# Side-chain substitutions in a nanobody against a kinesin light chain

The helical site considered here, on a kinesin light chain from Rotaria, posed a problem of mixed chemistry. Leucine, alanine and tyrosine side chains lay beside lysines and a glutamate, so a binder had to cover nonpolar surface while leaving the neighbouring charges paired or solvated.

The target sequence, possibly a single domain of the protein, was: MGEYSKALSSYERSLEIRTIALPPNHPDLASDYNNIGVVYNNMGEYSKALSSHERSLEIKKIALPPNHPDLAQSYNNIGLVYDNMGEYLKALAYYEKAQVIWKKSLP

The starting design, a 118-residue nanobody (VHH), was: QWQLVESGGGLVQAGGSLRLSCTASGFSLSLYLVGWYRQTAGNEREWVAFISTGGRTSYADSVKGRFTISRDNAKNTVYLQMNSLKPEDTAVYYCAAVTVEDPDDIHWGQGTPVTVSS

Predicted complex (target, then binder):
């Protein structure tokens, strides 16, 4: 538990610094929100994990084309949170959404 | 109107079988992932099984080898075949459907009660 708290503090500091230094919706902010979401999911803080991953996804939707693999990663991460919550049908729908995008991103 | 309607529930002796149906009206179930859930009084709904649009299936550990989910897109229906029923399978059974396009919009049926007597 201490390693999650330390990781969370590090990512939140990075987010604070980058929010000042970067334009709104910069892709590095999406990376910070993704990392925060992963830590919250590992801590069992599922509501906070979902909020963080959804913010990351929102930024990526603005910054990236609609079939970019990083969008699929966000959908997969949201699916993982729902899976841990026992929301299995919703989790599977998100996993399948990620798979559709990944298949379209292949050369 | 969009509806999912479960049927096929009832009273059955332990060791017996039932087949539940989940039929959609007002929309095509072929584009939906469909799941079965069950609920006992005072508890949250428990996932039982799902079937993807492509026919891939998955089951909760408590029902593996006893329950089979299947779909018949021509009848707009998903089935749950329940064999070797146990008293702990007693619950209200619900079907739920969701699309890949809108994973947050889950459509629920009204439920069909199943009672397994010892």
């Amino acid at each position: 538990m201490g390693e999650y708290s330390k990781a969370l503090s590090s990512y939140e500091r990075s987010l604070e610094i980058r929010t000042i230094a970067l334009p709104p919706n910069h892709p590095d902010l999406a990376s910070d929100y993704n990392n925060i979401g992963v830590v919250y999911n590992n801590m069992g803080e599922y509501s906070k994990a979902l909020s963080s991953h959804e913010r990351s996804l929102e930024i990526k939707k603005i910054a990236l084309p609609p079939n970019h693999p990083d969008l699929a990663q966000s959908y997969n991460n949201i699916g993982l949170v729902y899976d841990n919550m026992g929301e299995y049908l919703k989790a599977l729908a998100y996993y399948e959404k990620a798979q559709v995008i990944w298949k379209k991103s292949l050369p | 109107q969009w509806q999912l309607v479960e049927s096929g529930g009832g009273l059955v002796q332990a060791g017996g079988s039932l087949r539940l149906s989940c039929t959609a009206s007002g929309f095509s179930l072929s584009l939906y992932l469909v799941g079965w859930y069950r609920q006992t009084a005072g508890n949250e709904r428990e996932w039982v099984a799902f079937i993807s649009t492509g026919g891939r299936t998955s089951y909760a550990d408590s029902v593996k080898g006893r329950f089979t989910i299947s779909r018949d897109n021509a009848k707009n229906t998903v089935y749950l075949q329940m064999n070797s029923l146990k008293p702990e399978d007693t619950a209200v059974y619900y079907c739920a459907a969701v699309t890949v396009e809108d994973p947050d919009d889950i459509h629920w049926g009204q439920g069909t009660p199943v009672t397994v007597s010892s």

All structures and binding outcomes were model predictions, and experiments might show otherwise. Residues were numbered sequentially along each chain, without an antibody numbering scheme, and all substitutions were in the binder.

At the start, binder Y37, F50 and V98 gathered around target L89, binder W47 lay against target Y88, and binder L33 covered target L92, A93 and E96. The third complementarity-determining region (CDR3) met the lysines, with V100 and P103 against target K97, and D104 and I106 against target K90.

## 1. T to S at position 99

The first step changed T to S at position 99 in CDR3, where threonine only grazed target A93. In predicted standing, this substitution roughly matched the starting design, and it was not kept. Serine grazed the same residue, suggesting that the methyl group mattered little. Hydrogen bonds appeared from binder T53 to target E96 and from the binder E101 backbone to target K97, without evident benefit.

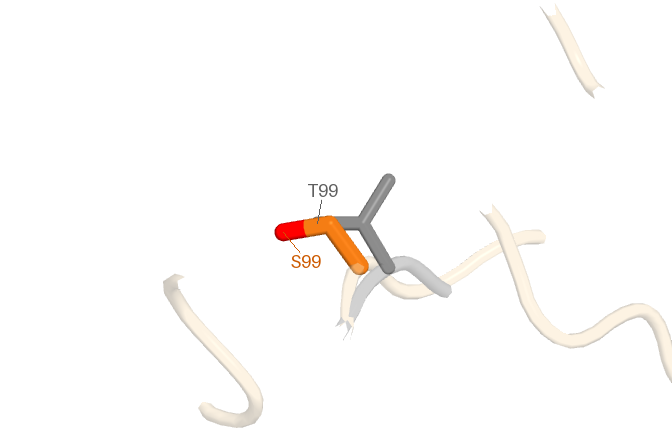
T to S at position 99, with the old side chain gray and the new one orange; target residues, blue in other close-ups, were too distant to draw. Throughout, dashed lines are the polar contacts of just the one model drawn; the text counts only contacts that most of the models share.

## 2. G to R at position 35

Binder G35 in CDR1, in marginal contact with target L89, became arginine. The variant's predicted binding fell far below that of the starting design. No reliable bound structure emerged, but a long, charged side chain probably could not fit beside this leucine.

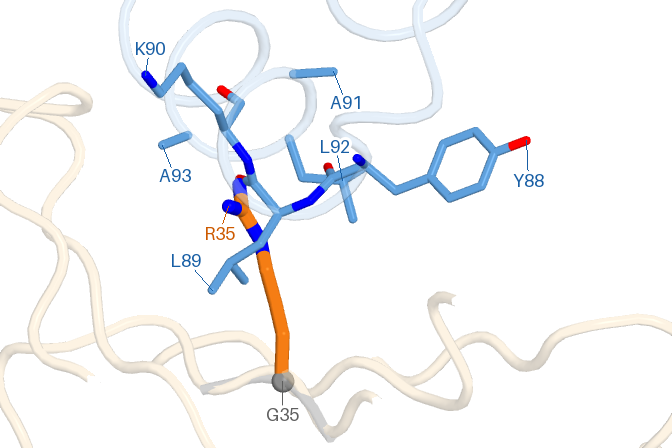
G to R at position 35, laid onto the earlier design's pose, with target Y88 through A93.

## 3. S to T at position 52

Binder S52 in CDR2 lightly touched target E96. Under S to T at this position, predicted binding was better, and the variant became the best design so far. Threonine brushed target L92 as well as E96, and the binder E101 backbone gained a hydrogen bond to target K97. The added methyl group may have improved the fit at the edge of the nonpolar patch.

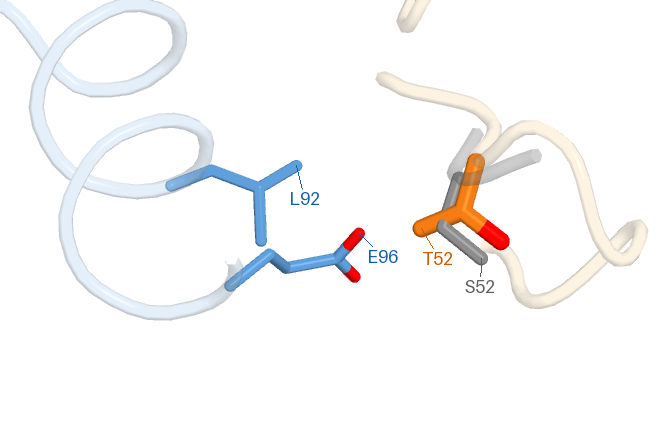
S to T at position 52, with target L92 and E96.

## 4. V to L at position 100, D to Y at position 104 and I to L at position 106

Before these CDR3 substitutions, binder V100 rested on target E96 and K97, and binder I106 on target K90. Binder D104 formed a salt bridge with target K90 and both touched and hydrogen-bonded to target Y94. Computed affinity following the changes turned out far lower than for the best design so far. The variant could not be placed with confidence. Loss of the charge pair was a plausible cause, although no substitution was isolated.

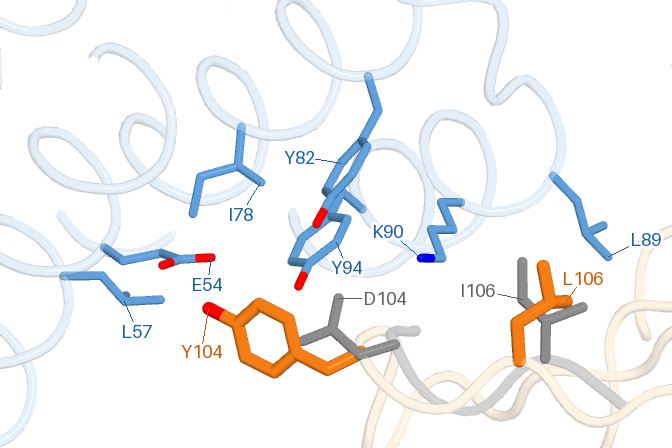
D to Y at position 104 and I to L at position 106, with target residues including Y82, L89, K90 and Y94.

## 5. V to F at position 98, V to D at position 100 and I to Q at position 106

This step replaced binder V98, which lay against target L89 and A93, binder V100, against target E96 and K97, and binder I106, against target K90. In predicted standing, the set greatly underperformed the best design so far. Its binding geometry was uncertain. Crowding by phenylalanine, a carboxylate near target E96 and lost nonpolar contact could each have contributed.

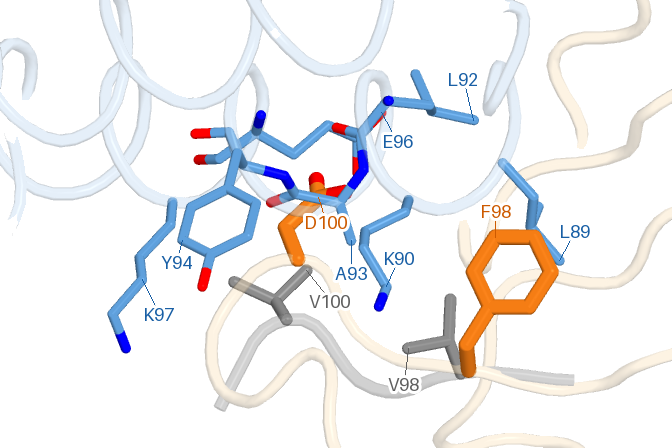
V to D at position 100 and V to F at position 98, laid onto the earlier design's pose, with target residues including L89, A93, E96 and K97.

## 6. L to V at position 33, V to A at position 98 and T to S at position 99

Three binder side chains were shortened: L33 in CDR1, which contacted target L92 and A93; V98, which contacted target L89 and A93; and T99, which grazed target A93. The variant's modelled binding outperformed the best design so far, and all three substitutions were carried forward.

Binder V33 reached target L89 in addition to L92 and A93, binder A98 retained target L89, and binder S99 still grazed target A93. Binder T53 now lay against target E96 and hydrogen-bonded to it. Smaller side chains may have let the helix settle closer, although this step alone could not apportion the gain.

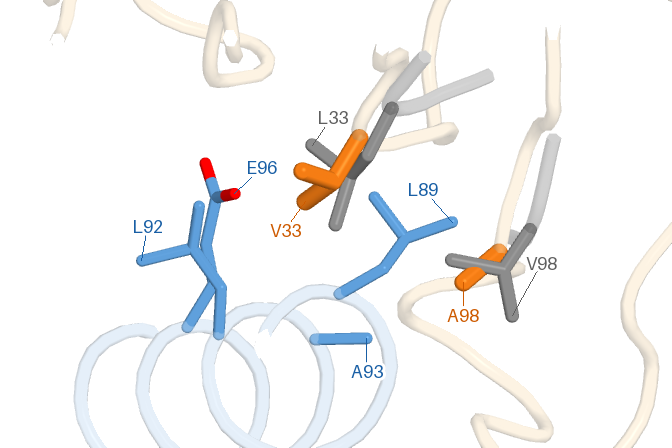
L to V at position 33 and V to A at position 98, with target L89, L92, A93 and E96.

## 7. G to R at position 54

Binder G54 in CDR2 made only glancing contact with target E96. Under G to R at this position, predicted binding was essentially unaffected, and glycine was retained. Arginine formed no salt bridge with the glutamate and remained peripheral, perhaps facing solvent. Binder T52 lost its packing against target L92.

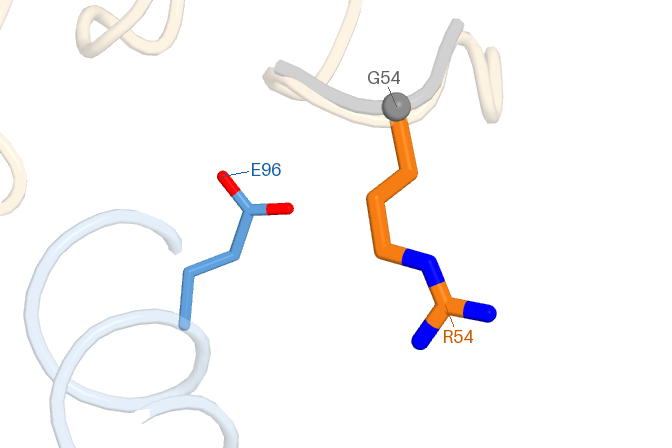
G to R at position 54, with target E96.

## 8. G to D at position 54, A to T at position 98 and V to A at position 100

Of the binder residues replaced, G54 skimmed target E96, A98 contacted target L89, and V100 contacted target E96 and K97. Predicted affinity following these substitutions was lower than for the best design so far.

Binder D54 had no lasting contact, and binder T98 stayed on target L89. Binder A100 kept both partners and added a backbone hydrogen bond to target K97. The contacts thus offered little explanation. Charge repulsion, a polar group beside leucine and reduced burial were all possible.

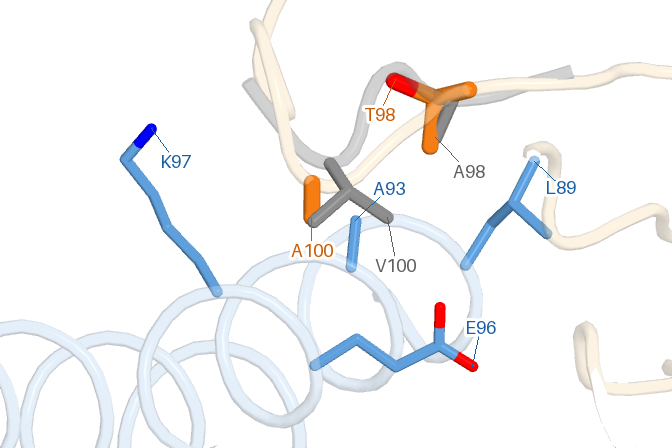
V to A at position 100 and A to T at position 98, with target L89, A93, E96 and K97.

## 9. S to D at position 28

Binder S28 in CDR1, which had no persistent target contact, became aspartate. The substitution approximately matched the best design so far in predicted standing and was not adopted. Aspartate likewise made no stable contact, consistent with a position outside the interface. Binder D104 ceased packing against target Y94 at no apparent cost.

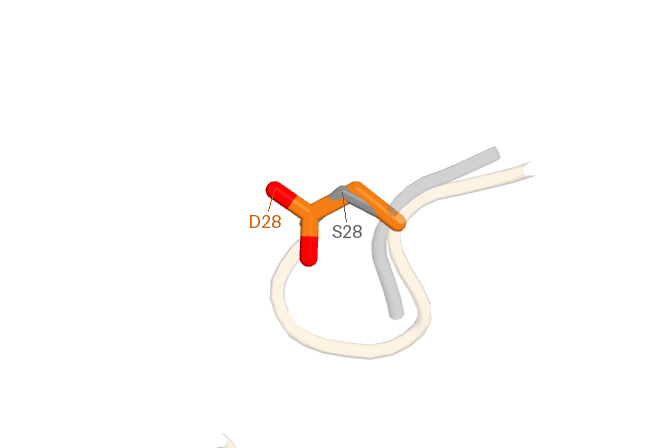
S to D at position 28, with no target residue near enough to draw.

## 10. L to I at position 31

Binder L31, another CDR1 residue without a regular partner on the target, became isoleucine. The variant's predicted binding paralleled that of the best design so far, which was retained. Isoleucine also found no partner, so the altered branching presumably had little to act on.

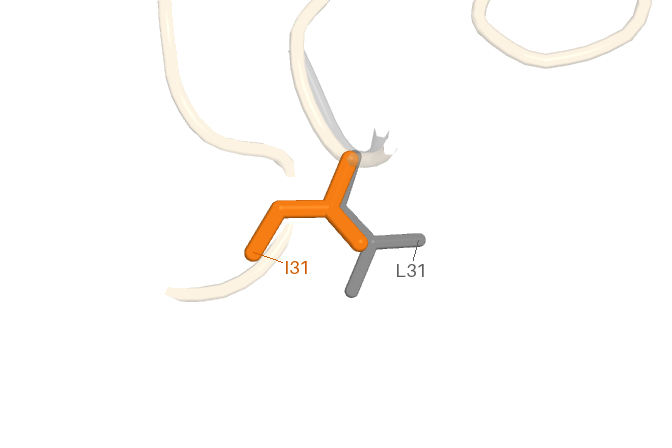
L to I at position 31, with no target residue within drawing range.

## 11. S to L at position 58

Binder S58 in CDR2 had no sustained contact with the target. Under S to L at this position, computed binding was better, and the variant became the best design so far. Leucine made no sustained contact either, and binder T52 lost its packing against target L92. The contacts did not explain the gain.

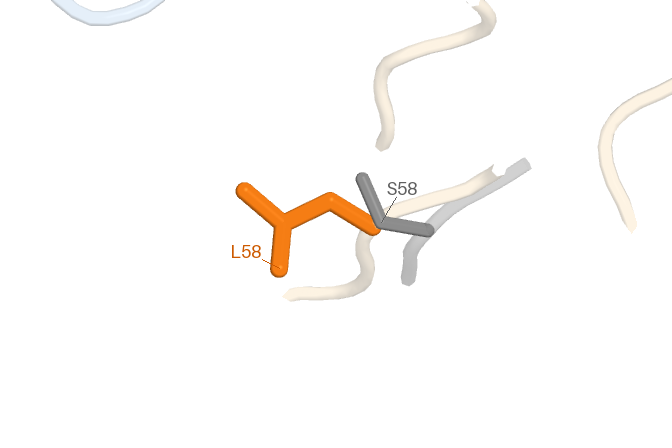
S to L at position 58, with no target residue close enough to appear.

## 12. T to R at position 53

Binder T53 in CDR2 lay against target E96 and held it through side-chain and backbone hydrogen bonds. Predicted affinity following T to R at this position turned out lower. Arginine still contacted the glutamate and formed a salt bridge, but both hydrogen bonds disappeared. A flexible, probably exposed charge pair appeared to be a poor exchange for short, well-aligned hydrogen bonds.

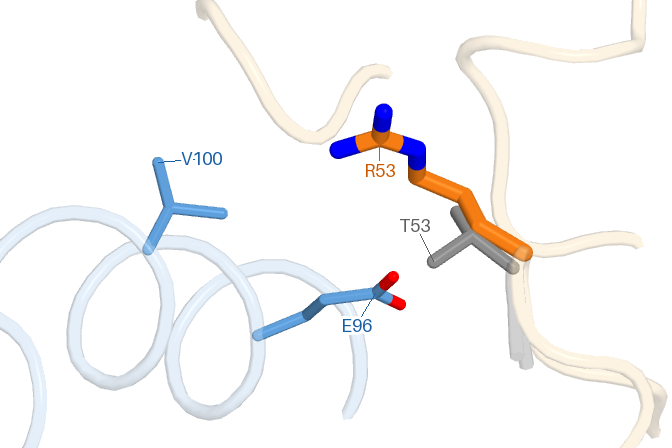
T to R at position 53, with target E96 and V100.

## 13. V to Y at position 33

Binder V33, seated against target L89, L92 and A93, became tyrosine. In predicted standing, the substitution fell far short of the best design so far. No dependable bound arrangement was obtained. The aromatic ring was probably too large for the space against the helix.

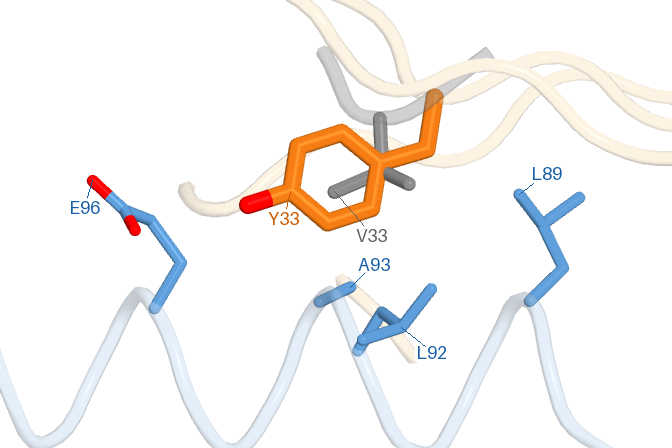
V to Y at position 33, with target L89, L92, A93 and E96.

## 14. S to I at position 99

Binder S99, which only brushed target A93, became isoleucine. The variant's modelled binding underperformed the best design so far by a wide margin. Isoleucine made the same marginal contact, while target L89 lost binder Y37 and gained binder I106. Because threonine, also β-branched, had been tolerated earlier, greater bulk or loss of the hydroxyl may have disturbed the conformation of CDR3.

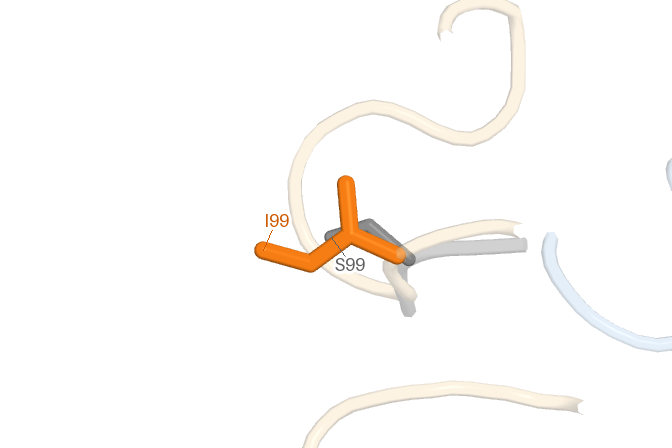
S to I at position 99, with no target residue near enough to show.

## 15. G to I at position 54

Binder G54 sat at the fringe of target E96. Under G to I at this position, predicted binding was about the same, and glycine again remained. Isoleucine scarcely reached the glutamate. Together with step 7, this suggested that the position had room for large side chains but gained nothing from them.

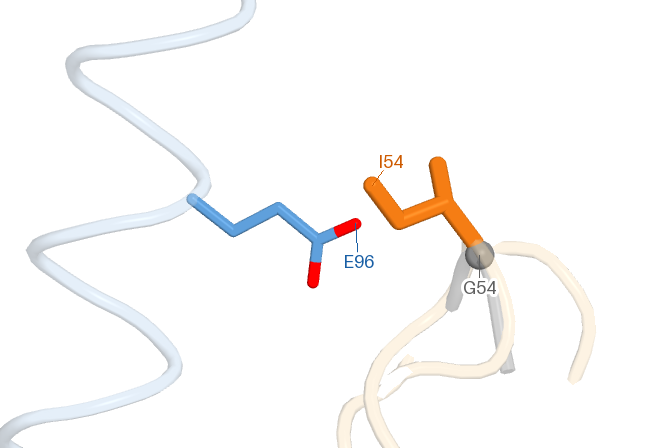
G to I at position 54, with target E96.

## 16. V to L at position 33

Binder V33, in contact with target L89, L92 and A93, was returned to the original leucine. Computed affinity following this reversal was lower, and valine was kept.

Leucine contacted only target L92 and A93. Binder Y37 also lost target L89, and binder T53 lost its backbone hydrogen bond to target E96, although binder V100 gained one to target K97. This step isolated one substitution from step 6 and supported a contribution from valine itself, probably because the longer leucine shifted the helix away from neighbouring contacts.

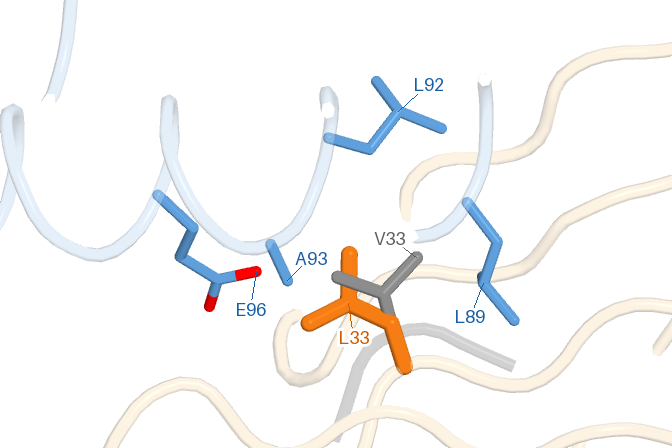
V to L at position 33, with target L89, L92, A93 and E96.

## 17. F to P at position 50

Binder F50 in CDR2, which spanned target Y88, L89 and L92, became proline. The substitution stood about level with the best design so far in the predictions and was not carried forward. Proline contacted only target L92, against which binder T52 now also packed. The ring's contacts may have been dispensable, or their loss offset by this adjustment.

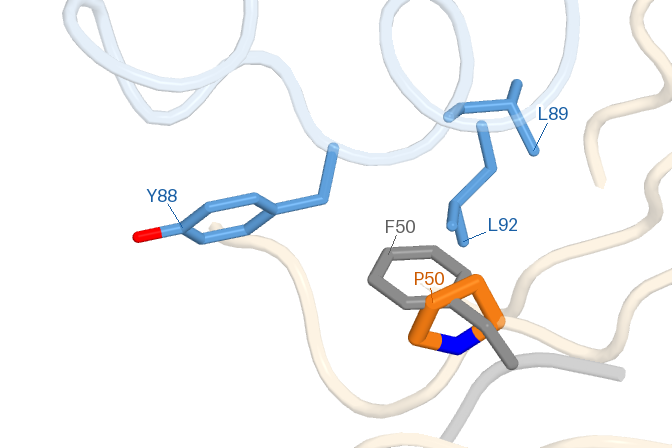
F to P at position 50, with target Y88, L89 and L92.

## 18. A to D at position 96

Binder A96, at the base of CDR3 and just touching target L89, became aspartate. The variant's predicted binding underperformed the best design so far. Aspartate kept that faint contact, but binder Y37 no longer lay against the leucine. A carboxylate is costly to remove from water and probably suited these nonpolar surroundings poorly.

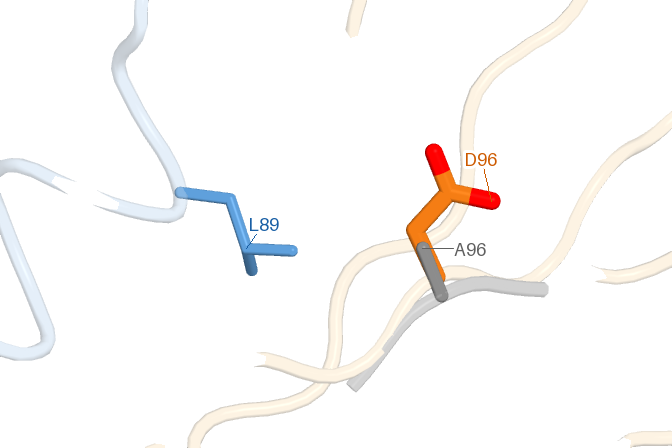
A to D at position 96, with target L89.

## 19. A to T at position 98

Binder A98 rested against target L89. Under A to T at this position, now made alone, predicted binding was worse, and alanine was retained. Threonine kept the contact, binder I106 also reached target L89, and the binder V100 backbone hydrogen-bonded to target K97. Threonine's extra bulk or its hydroxyl may have outweighed these additions, and may also have contributed to the loss in step 8.

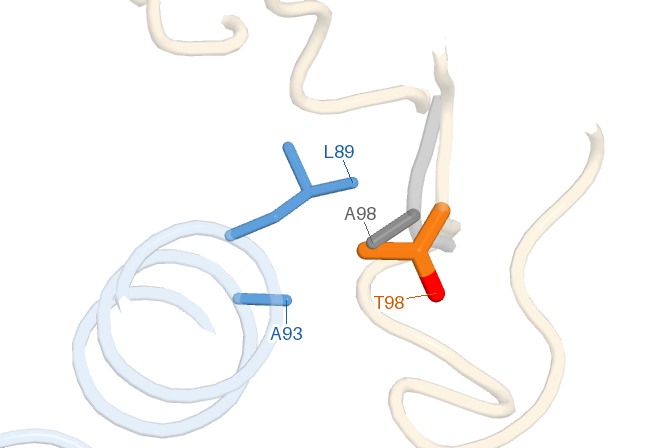
A to T at position 98, with target L89 and A93.

## The final design and the preferences of the site

The best design overall came from step 11: QWQLVESGGGLVQAGGSLRLSCTASGFSLSLYVVGWYRQTAGNEREWVAFITTGGRTLYADSVKGRFTISRDNAKNTVYLQMNSLKPEDTAVYYCAAASVEDPDDIHWGQGTPVTVSS

It carried L to V at position 33, S to T at position 52, S to L at position 58, V to A at position 98 and T to S at position 99. Its predicted binding was far better than that of the starting design, and its interface was modelled with moderate confidence.

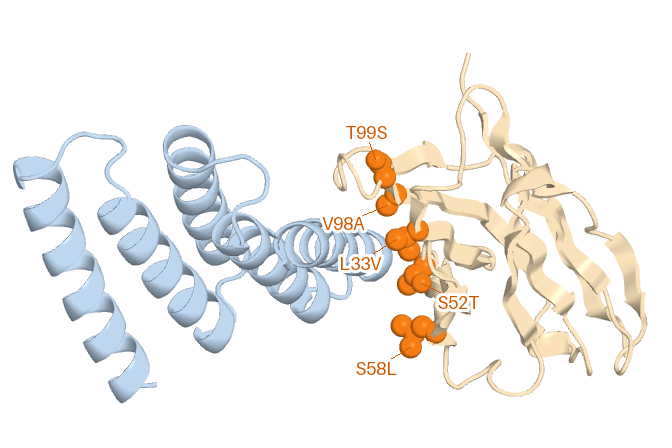
The whole final complex, with the target pale blue, the binder pale orange and the side chains that differed from the start as orange spheres.

The predictions favored compact nonpolar side chains against target L89, L92 and A93, specifically valine at binder position 33 and alanine at 98. Binder Y37, W47 and F50 supplied aromatic contacts around target Y88 and L89, although the first two were never varied and the third could be replaced by proline. Threonine at binder position 52 and leucine at 58 were also favored, the latter for no evident reason.

The charged border was met by short polar groups and aliphatic packing. Binder T53 hydrogen-bonded to target E96, the binder E101 backbone to target K97, and binder D104 to target Y94 while pairing with target K90. Binder V100, P103 and I106 lay along the lysines. The individual contributions of these CDR3 residues were not isolated, but every combination that altered position 100, 104 or 106 was predicted to bind less well.

The predictions disfavored arginine at binder positions 35 and 53, leucine or tyrosine at 33, aspartate at 96, threonine at 98 and isoleucine at 99. Overall, they favored small, uncharged side chains facing the target's leucines, with hydrogen bonds and charge pairing kept to the border.